Student: The target is a bacterial DUF3782 domain-containing protein: MKFNPFGSKWGDFIEDFVAPAAEWLFKEWGIEIHEVYQQARKWREDGKRIEIDIVGVNSEYIVLIKVSTTLGIDDVKEHLERLAQFREFFPQYGNRKIVGAVAGIVIDEGADKFAYKNGLFVIAQSGESVKILNDPNFKPKLL

The starting binder is a nanobody, numbered sequentially along its chain: QVQLVESGGGLVQPGRSLRLSCAASGYTSGLYYMAWYRQAPGKQRELVASILLSGRTNYADSVKGRFTISRDNGKNTVYLQMNSLKPEDTAVYYCNVVIKDYWGQGTQVTVSS

Modelled complex:
Amino acid sequence: MKFNPFGSKWGDFIEDFVAPAAEWLFKEWGIEIHEVYQQARKWREDGKRIEIDIVGVNSEYIVLIKVSTTLGIDDVKEHLERLAQFREFFPQYGNRKIVGAVAGIVIDEGADKFAYKNGLFVIAQSGESVKILNDPNFKPKLL
Amino acid sequence: QVQLVESGGGLVQPGRSLRLSCAASGYTSGLYYMAWYRQAPGKQRELVASILLSGRTNYADSVKGRFTISRDNGKNTVYLQMNSLKPEDTAVYYCNVVIKDYWGQGTQVTVSS
């Protein structure tokens, strides 16, 4: 891990680990990502707003990734709310299936199991890269 | 569009073996995460075995040590080797493309003396 006492651990984790890996991380699960965007934000005329840390897109799927330095159950709950709202904010993606993922450098006790139970991929730091923690008894929830 | 065709089911005596095949045809890109499910009469459909493109597998506790899932990527085919069959294994077995939620029509396996 690169140490930068003036930088953001969160920003470094996104830029150096999760975003680069999003291009290939889901392939063995059947999701081949072709486009990756960071910090997708949208504001509506009614004042509502949404922010997604990483969006991976192909012709069939949209993978929404929430990135935390420490991933807690509340972060997972917040992401579940974002997943439910995404299509309302980004109708241009049509009928593509929405897939959820959460990522953490540190994963709090129970956050991973809570995410699995709610159909989300869990991504953790692994050396100089990241990996999906889910076992292949996992069926991702598609929205 | 993908079509899944299961084969290899039948009636067998307890303790015998069967090998199920699931052949995928049509547009087969992205058929990386595959599974076998089964459903006995009056029961919920349950996961039996699954396999990722990498070859990493998972099994239901009730079949560990007896069943083996495998794949031939060159033929777009997934197999389920079922050894030491028991009457409790009687069910319709379904092949599934997990991420796309595509299902075959199923193949009947009956284990009875």

Tutor: All structures and binding outcomes here are computed predictions, not assay measurements.

Student: The first round changes the binder's Leu53 to Met, in CDR2. Is that a predicted gain, a loss, or neutral?

Tutor: Neutral. Leucine rests against target Glu28, which methionine only grazes, while binder Ser50 gains contact with target Pro136. We keep leucine.

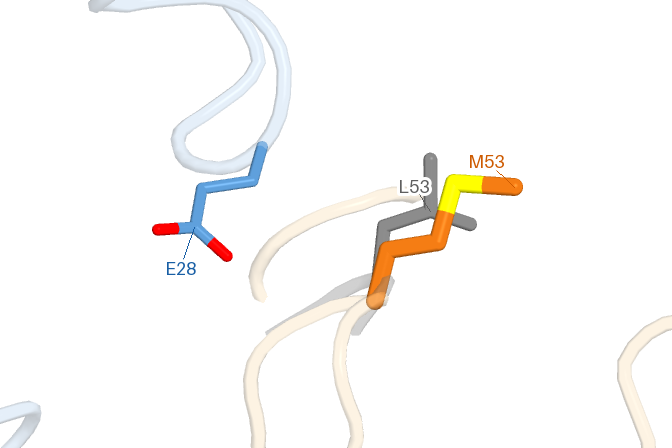
Leu53 to Met beside Glu28, with the old side chain gray, the new one orange and target residues blue. The close-ups each come from a single predicted structure, whose polar contacts are dashed; a bond that most other predictions lack is treated as absent in the text.

Student: Does Ile99 to Leu, in CDR3, reduce predicted affinity?

Tutor: No, it seems to increase, making this the best design so far. Leucine keeps isoleucine's contacts with target Gly30, Ile31 and Pro140 but loses Tyr61. Its different branching may suit this nonpolar patch, though the contacts don't explain the gain.

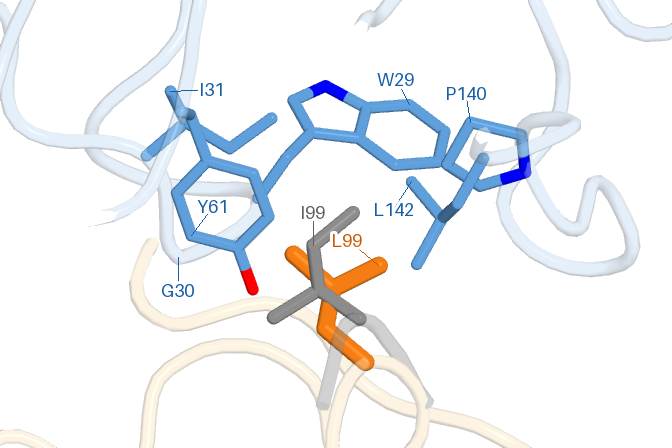
Ile99 to Leu among target Gly30, Ile31, Tyr61 and Pro140.

Student: After Tyr33 to Arg in CDR1 and Ser54 to Tyr in CDR2, how well should it bind?

Tutor: Probably far less well, with no reliable placement on the target. Tyr33 normally lies against target Trp29, Pro136 and Phe138, hydrogen-bonding to the backbone of the last two, while Ser54 hydrogen-bonds to target Glu28. Either the added charge or the added bulk could disrupt this.

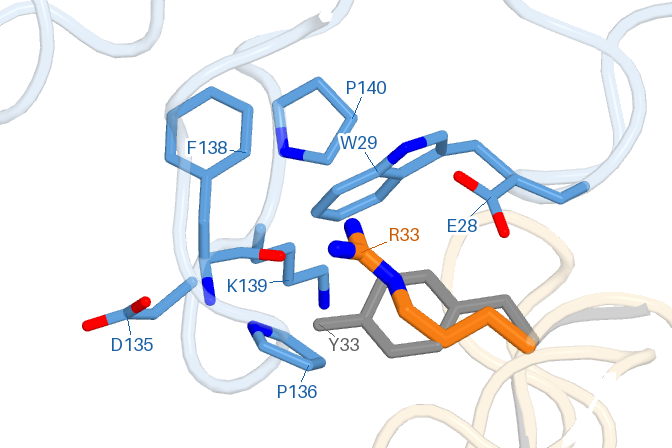
Tyr33 to Arg, overlaid on the earlier pose, near target Trp29, Pro136 and Phe138.

Student: In the model, do Ser50 to Lys and Ser54 to His, both in CDR2, tighten or loosen the complex?

Tutor: They loosen it greatly, leaving its arrangement uncertain. The serines hydrogen-bond to the target's Pro136 backbone and Glu28, respectively. Larger residues may not fit, but we can't separate the edits.

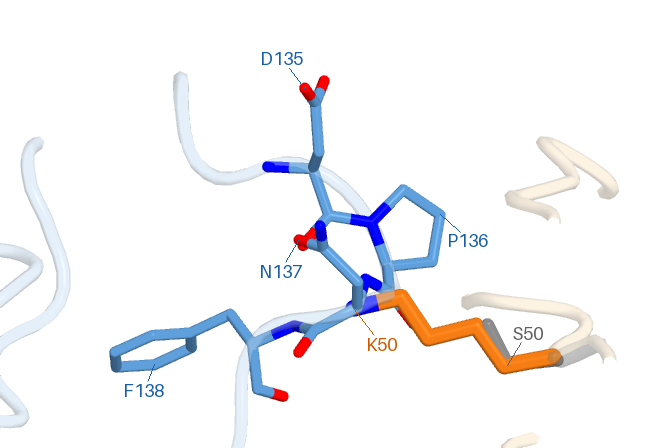
Ser50 to Lys, overlaid on the earlier pose, near target Pro136 and Asn137.

Student: How would you sort Leu31 to Asn, in CDR1: predicted stronger binder, weaker binder, or no change?

Tutor: Weaker binder. Neither residue touches the target consistently, so the effect is probably indirect. Despite gains elsewhere, binder Tyr32 loses target Lys27 and Gly30, and binder Arg56 loses its hydrogen bond to the target's Asn134 backbone.

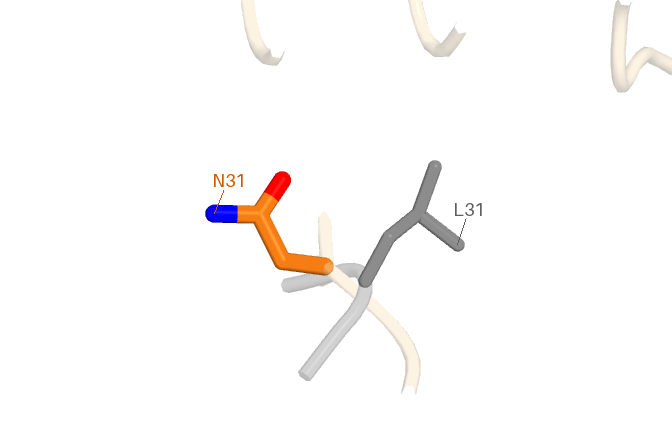
Leu31 to Asn, with no target residue close enough to draw.

Student: What label do the predictions give Arg56 to Gly with Thr57 to Val, in CDR2?

Tutor: A large loss, with no dependable docking. Arg56 supplies that Asn134 bond and leans on target Pro136, which Thr57 only brushes. Removing the arginine side chain plausibly hurts, though valine may contribute.

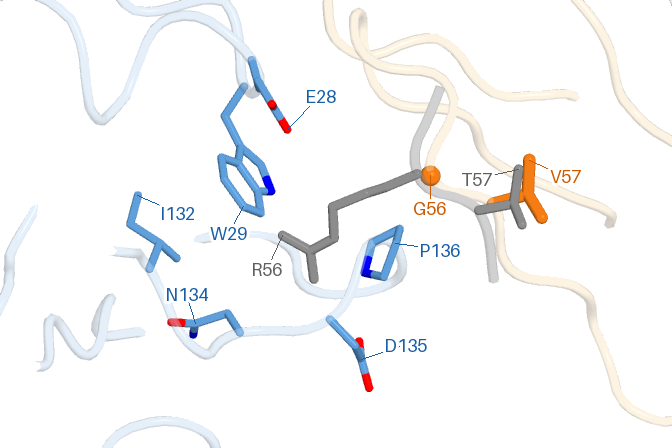
Arg56 to Gly and Thr57 to Val near target Asn134 and Pro136.

Student: Does Tyr33 to Gln lower the computed affinity?

Tutor: Yes, it seems to decrease. Glutamine preserves both backbone hydrogen bonds and the contact with target Trp29, but loses the ring's packing against target Pro136 and Phe138. That packing may matter in this design, so tyrosine stays.

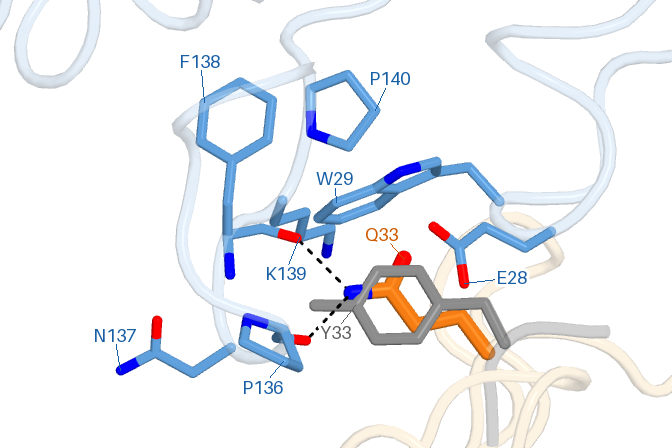
Tyr33 to Gln beside target Trp29, Pro136 and Phe138.

Student: How well should it bind after Ser29 to Ile, in CDR1?

Tutor: Probably much less well, and the model cannot place it confidently. Ser29 has no consistent target contact, so contacts offer no explanation. A branched, nonpolar residue might distort the loop.

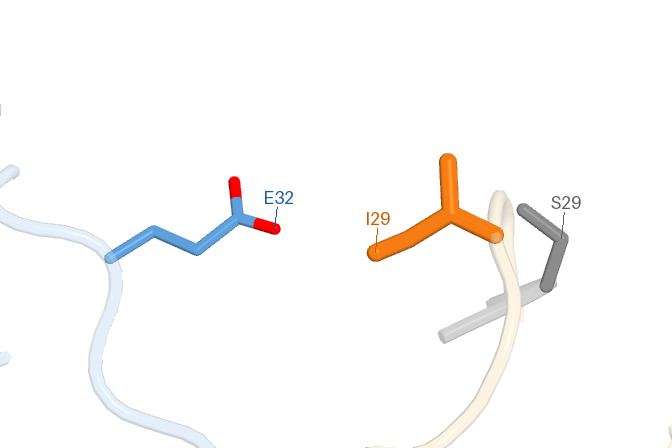
Ser29 to Ile, overlaid on the earlier pose, near target Glu32.

Student: Do Leu53 to Val and Asn58 to Gly, in CDR2, tighten or loosen the modelled complex?

Tutor: They tighten it, and both enter the best design so far. Val53 still touches target Glu28 and adds a backbone-to-backbone hydrogen bond with it. Gly58 largely gives up asparagine's contacts with target Pro136 and Asn137, but binder Ser50 and the Tyr59 backbone now hydrogen-bond to Asn137. Smaller side chains may let the loop settle closer. Meanwhile, binder Tyr33 trades target Pro136 for Pro140.

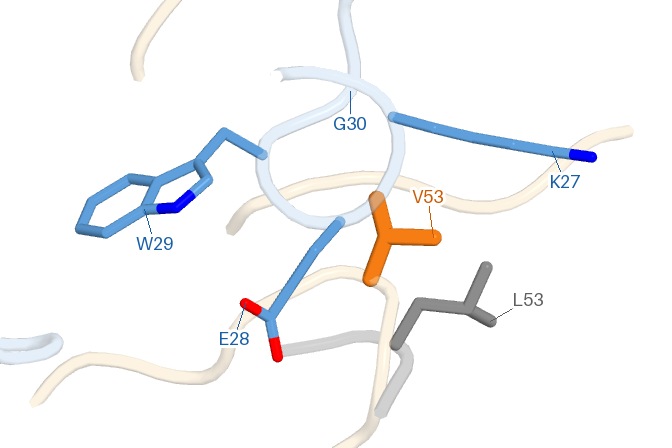
Leu53 to Val beside target Glu28 and Trp29.

Student: Which bin does the model choose for Lys100 to Pro, in CDR3?

Tutor: No change, so we keep lysine. Its salt bridge to target Glu60 gives way to proline's contact with target Lys97. Binder Asn96 and Val98 pick up target Lys139, perhaps compensating.

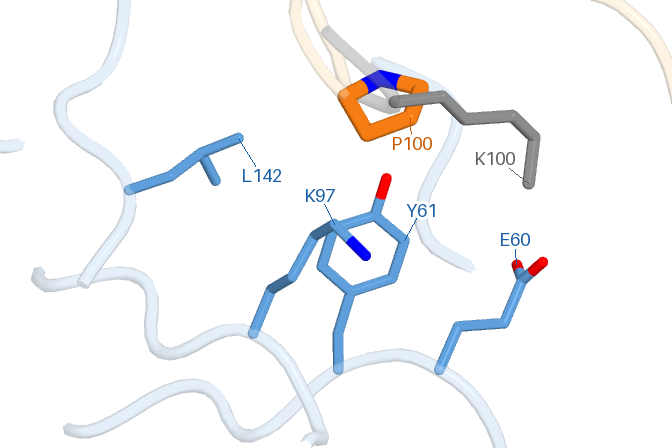
Lys100 to Pro near target Glu60 and Lys97.

Student: On the best design so far, is Tyr33 to Gln a predicted gain, a loss, or neutral?

Tutor: A gain, and we carry it forward. Glutamine loses target Pro140, keeps Trp29 and the Phe138 backbone bond, and adds a hydrogen bond to the Pro136 backbone. Earlier, tyrosine already made both bonds and had more packing to lose. That may explain why the same edit fares differently after the CDR2 changes.

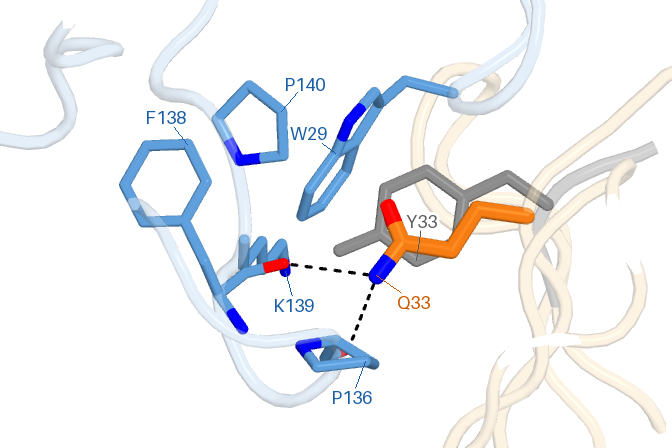
Tyr33 to Gln among target Trp29, Pro136, Phe138 and Pro140.

Student: Do Leu52 to Ile in CDR2 and Lys100 to Leu reduce predicted affinity?

Tutor: Yes, it seems to fall sharply. Like leucine, Ile52 touches target Glu28, Trp29 and Pro136. Leu100 forfeits the salt bridge to target Glu60, but proline did so harmlessly. The contacts leave this drop unexplained.

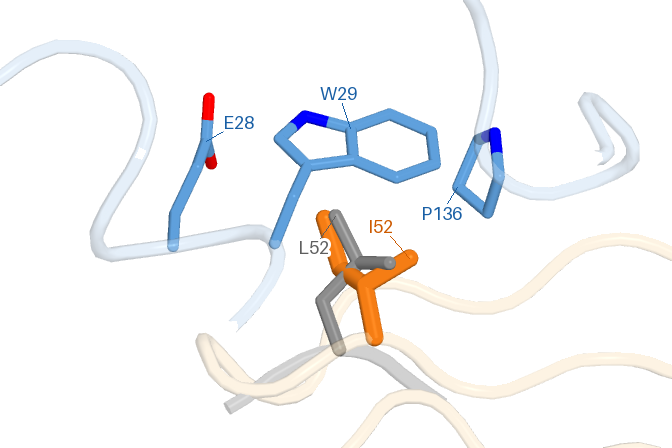
Leu52 to Ile against target Glu28, Trp29 and Pro136.

Student: After Val53 to Arg, how well should it bind?

Tutor: Probably less well. Arginine loses valine's packing and backbone bond with target Glu28, and brings positive charge near target Lys27, which likely repels it. Binder Leu99, which has regained target Tyr61 in the best design so far, loses it too.

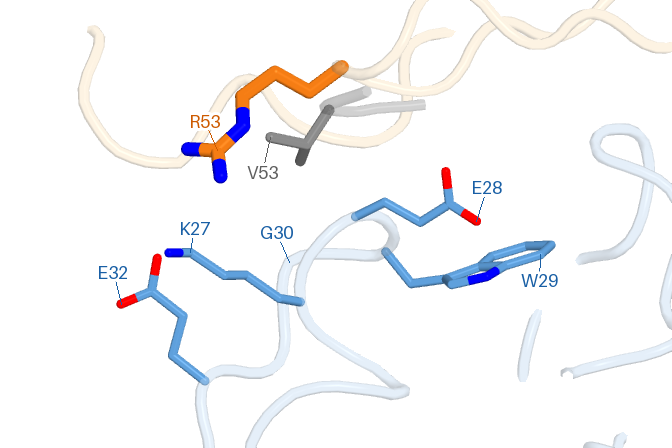
Val53 to Arg near target Lys27 and Glu28.

Student: Does Val53 to Leu tighten or loosen the modelled complex?

Tutor: It loosens it. The backbone bond to target Glu28 survives, but the packing there goes, as do binder Leu99's packing and hydrogen bond with target Tyr61. This reversal isolates valine's benefit and suggests that length matters even without charge.

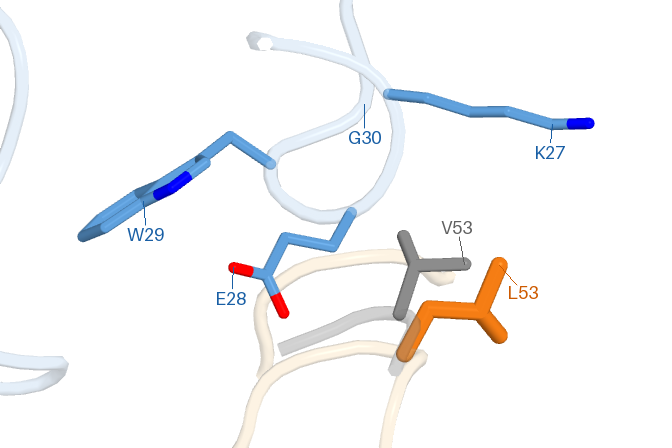
Val53 to Leu near target Lys27 and Glu28.

Student: How do the predictions sort Val53 to Lys with Ser54 to Leu?

Tutor: Weaker binder. Both positions lose their hydrogen bonds to target Glu28 and only skim it. Lysine is another long residue at 53, and leucine lacks serine's hydroxyl, so either could be responsible.

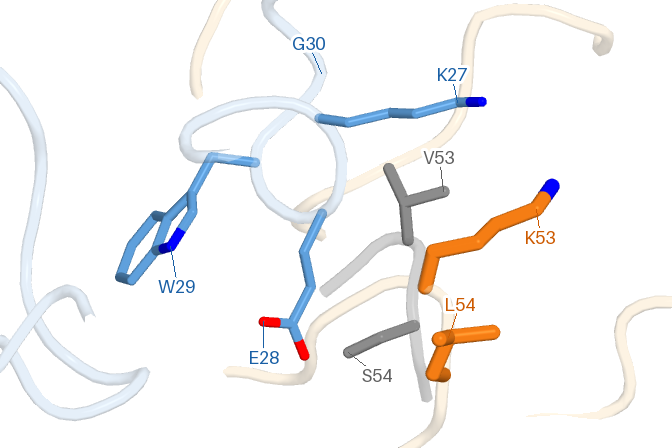
Val53 to Lys and Ser54 to Leu near target Lys27 and Glu28.

Student: Is Leu52 to Pro a computed gain, a loss, or neutral?

Tutor: A large loss, with no trustworthy binding geometry. Leucine spans target Glu28, Trp29 and Pro136. Proline has less reach and constrains the backbone, which probably unsettles CDR2.

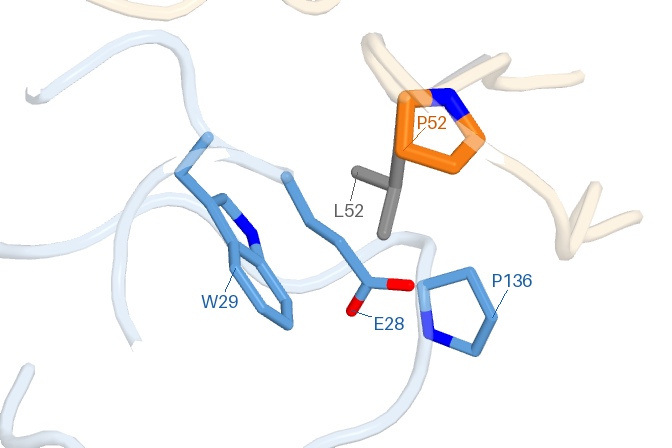
Leu52 to Pro near target Glu28, Trp29 and Pro136.

Student: Do Ser50 to Gln and Gly58 to Ile reduce predicted affinity?

Tutor: Yes, it seems to drop steeply, and no convincing complex emerges. Ser50 normally hydrogen-bonds to the target's Pro136 backbone, while Gly58 just brushes that loop. Added bulk at either position may crowd it.

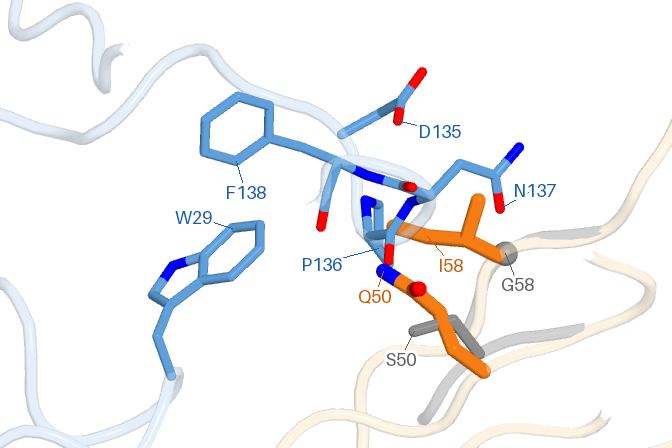
Ser50 to Gln and Gly58 to Ile, overlaid on the earlier pose, near target Pro136 and Asn137.

Student: How well should it bind after Tyr59 to Val, in CDR2?

Tutor: Probably about as well, so tyrosine stays. Both residues hydrogen-bond to target Asn137 through their backbone, which likely makes the side chain less important.

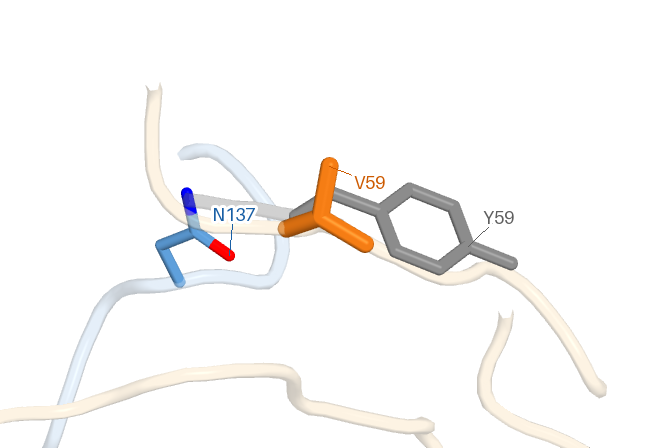
Tyr59 to Val beside target Asn137.

Student: Which design is best overall?

Tutor: The one combining Tyr33 to Gln, Leu53 to Val, Asn58 to Gly and Ile99 to Leu. It is predicted to bind far better than the start, with moderate confidence in its interface.

Its sequence is: QVQLVESGGGLVQPGRSLRLSCAASGYTSGLYQMAWYRQAPGKQRELVASILVSGRTGYADSVKGRFTISRDNGKNTVYLQMNSLKPEDTAVYYCNVVLKDYWGQGTQVTVSS

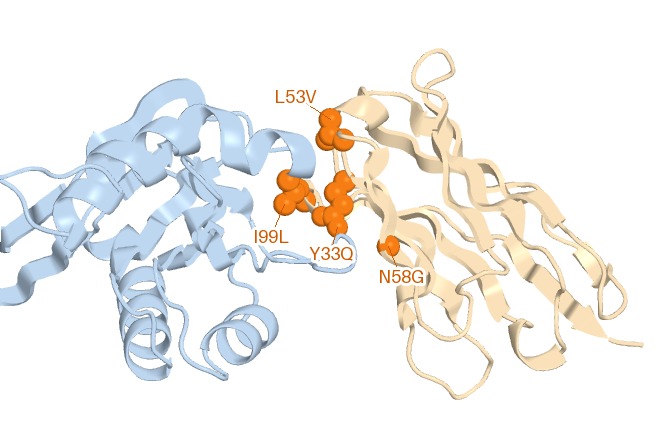
The final complex, with the target pale blue, the binder pale orange and side chains that differ from the start as orange spheres.

Student: What does this target want from a binder?

Tutor: The predictions favor a close fit to the target's helical Glu28 and Trp29 and its loop from Pro136 to Pro140. Binder Leu52 spans the two with a nonpolar side chain. Around target Glu28, they favor a compact Val53, a hydrogen-bonding Ser54 and Arg56, which forms a salt bridge there in the final design.

Along the loop, they favor small residues at binder positions 50 and 58, and hydrogen-bond donors, Ser50 and Gln33, facing the target's backbone. Glutamine's advantage appears only with Val53 and Gly58 present. Binder Leu99 covers target Gly30, Ile31, Tyr61 and Pro140, while the Tyr59 side chain and Lys100 salt bridge appear replaceable.

They disfavor proline at binder position 52 and long or positive residues at 53. Enlarging 50, 54 or 58, or removing Arg56, also looks risky, although that evidence comes from paired edits. Finally, they favor keeping binder Ser29 and Leu31, even though neither steadily touches the target.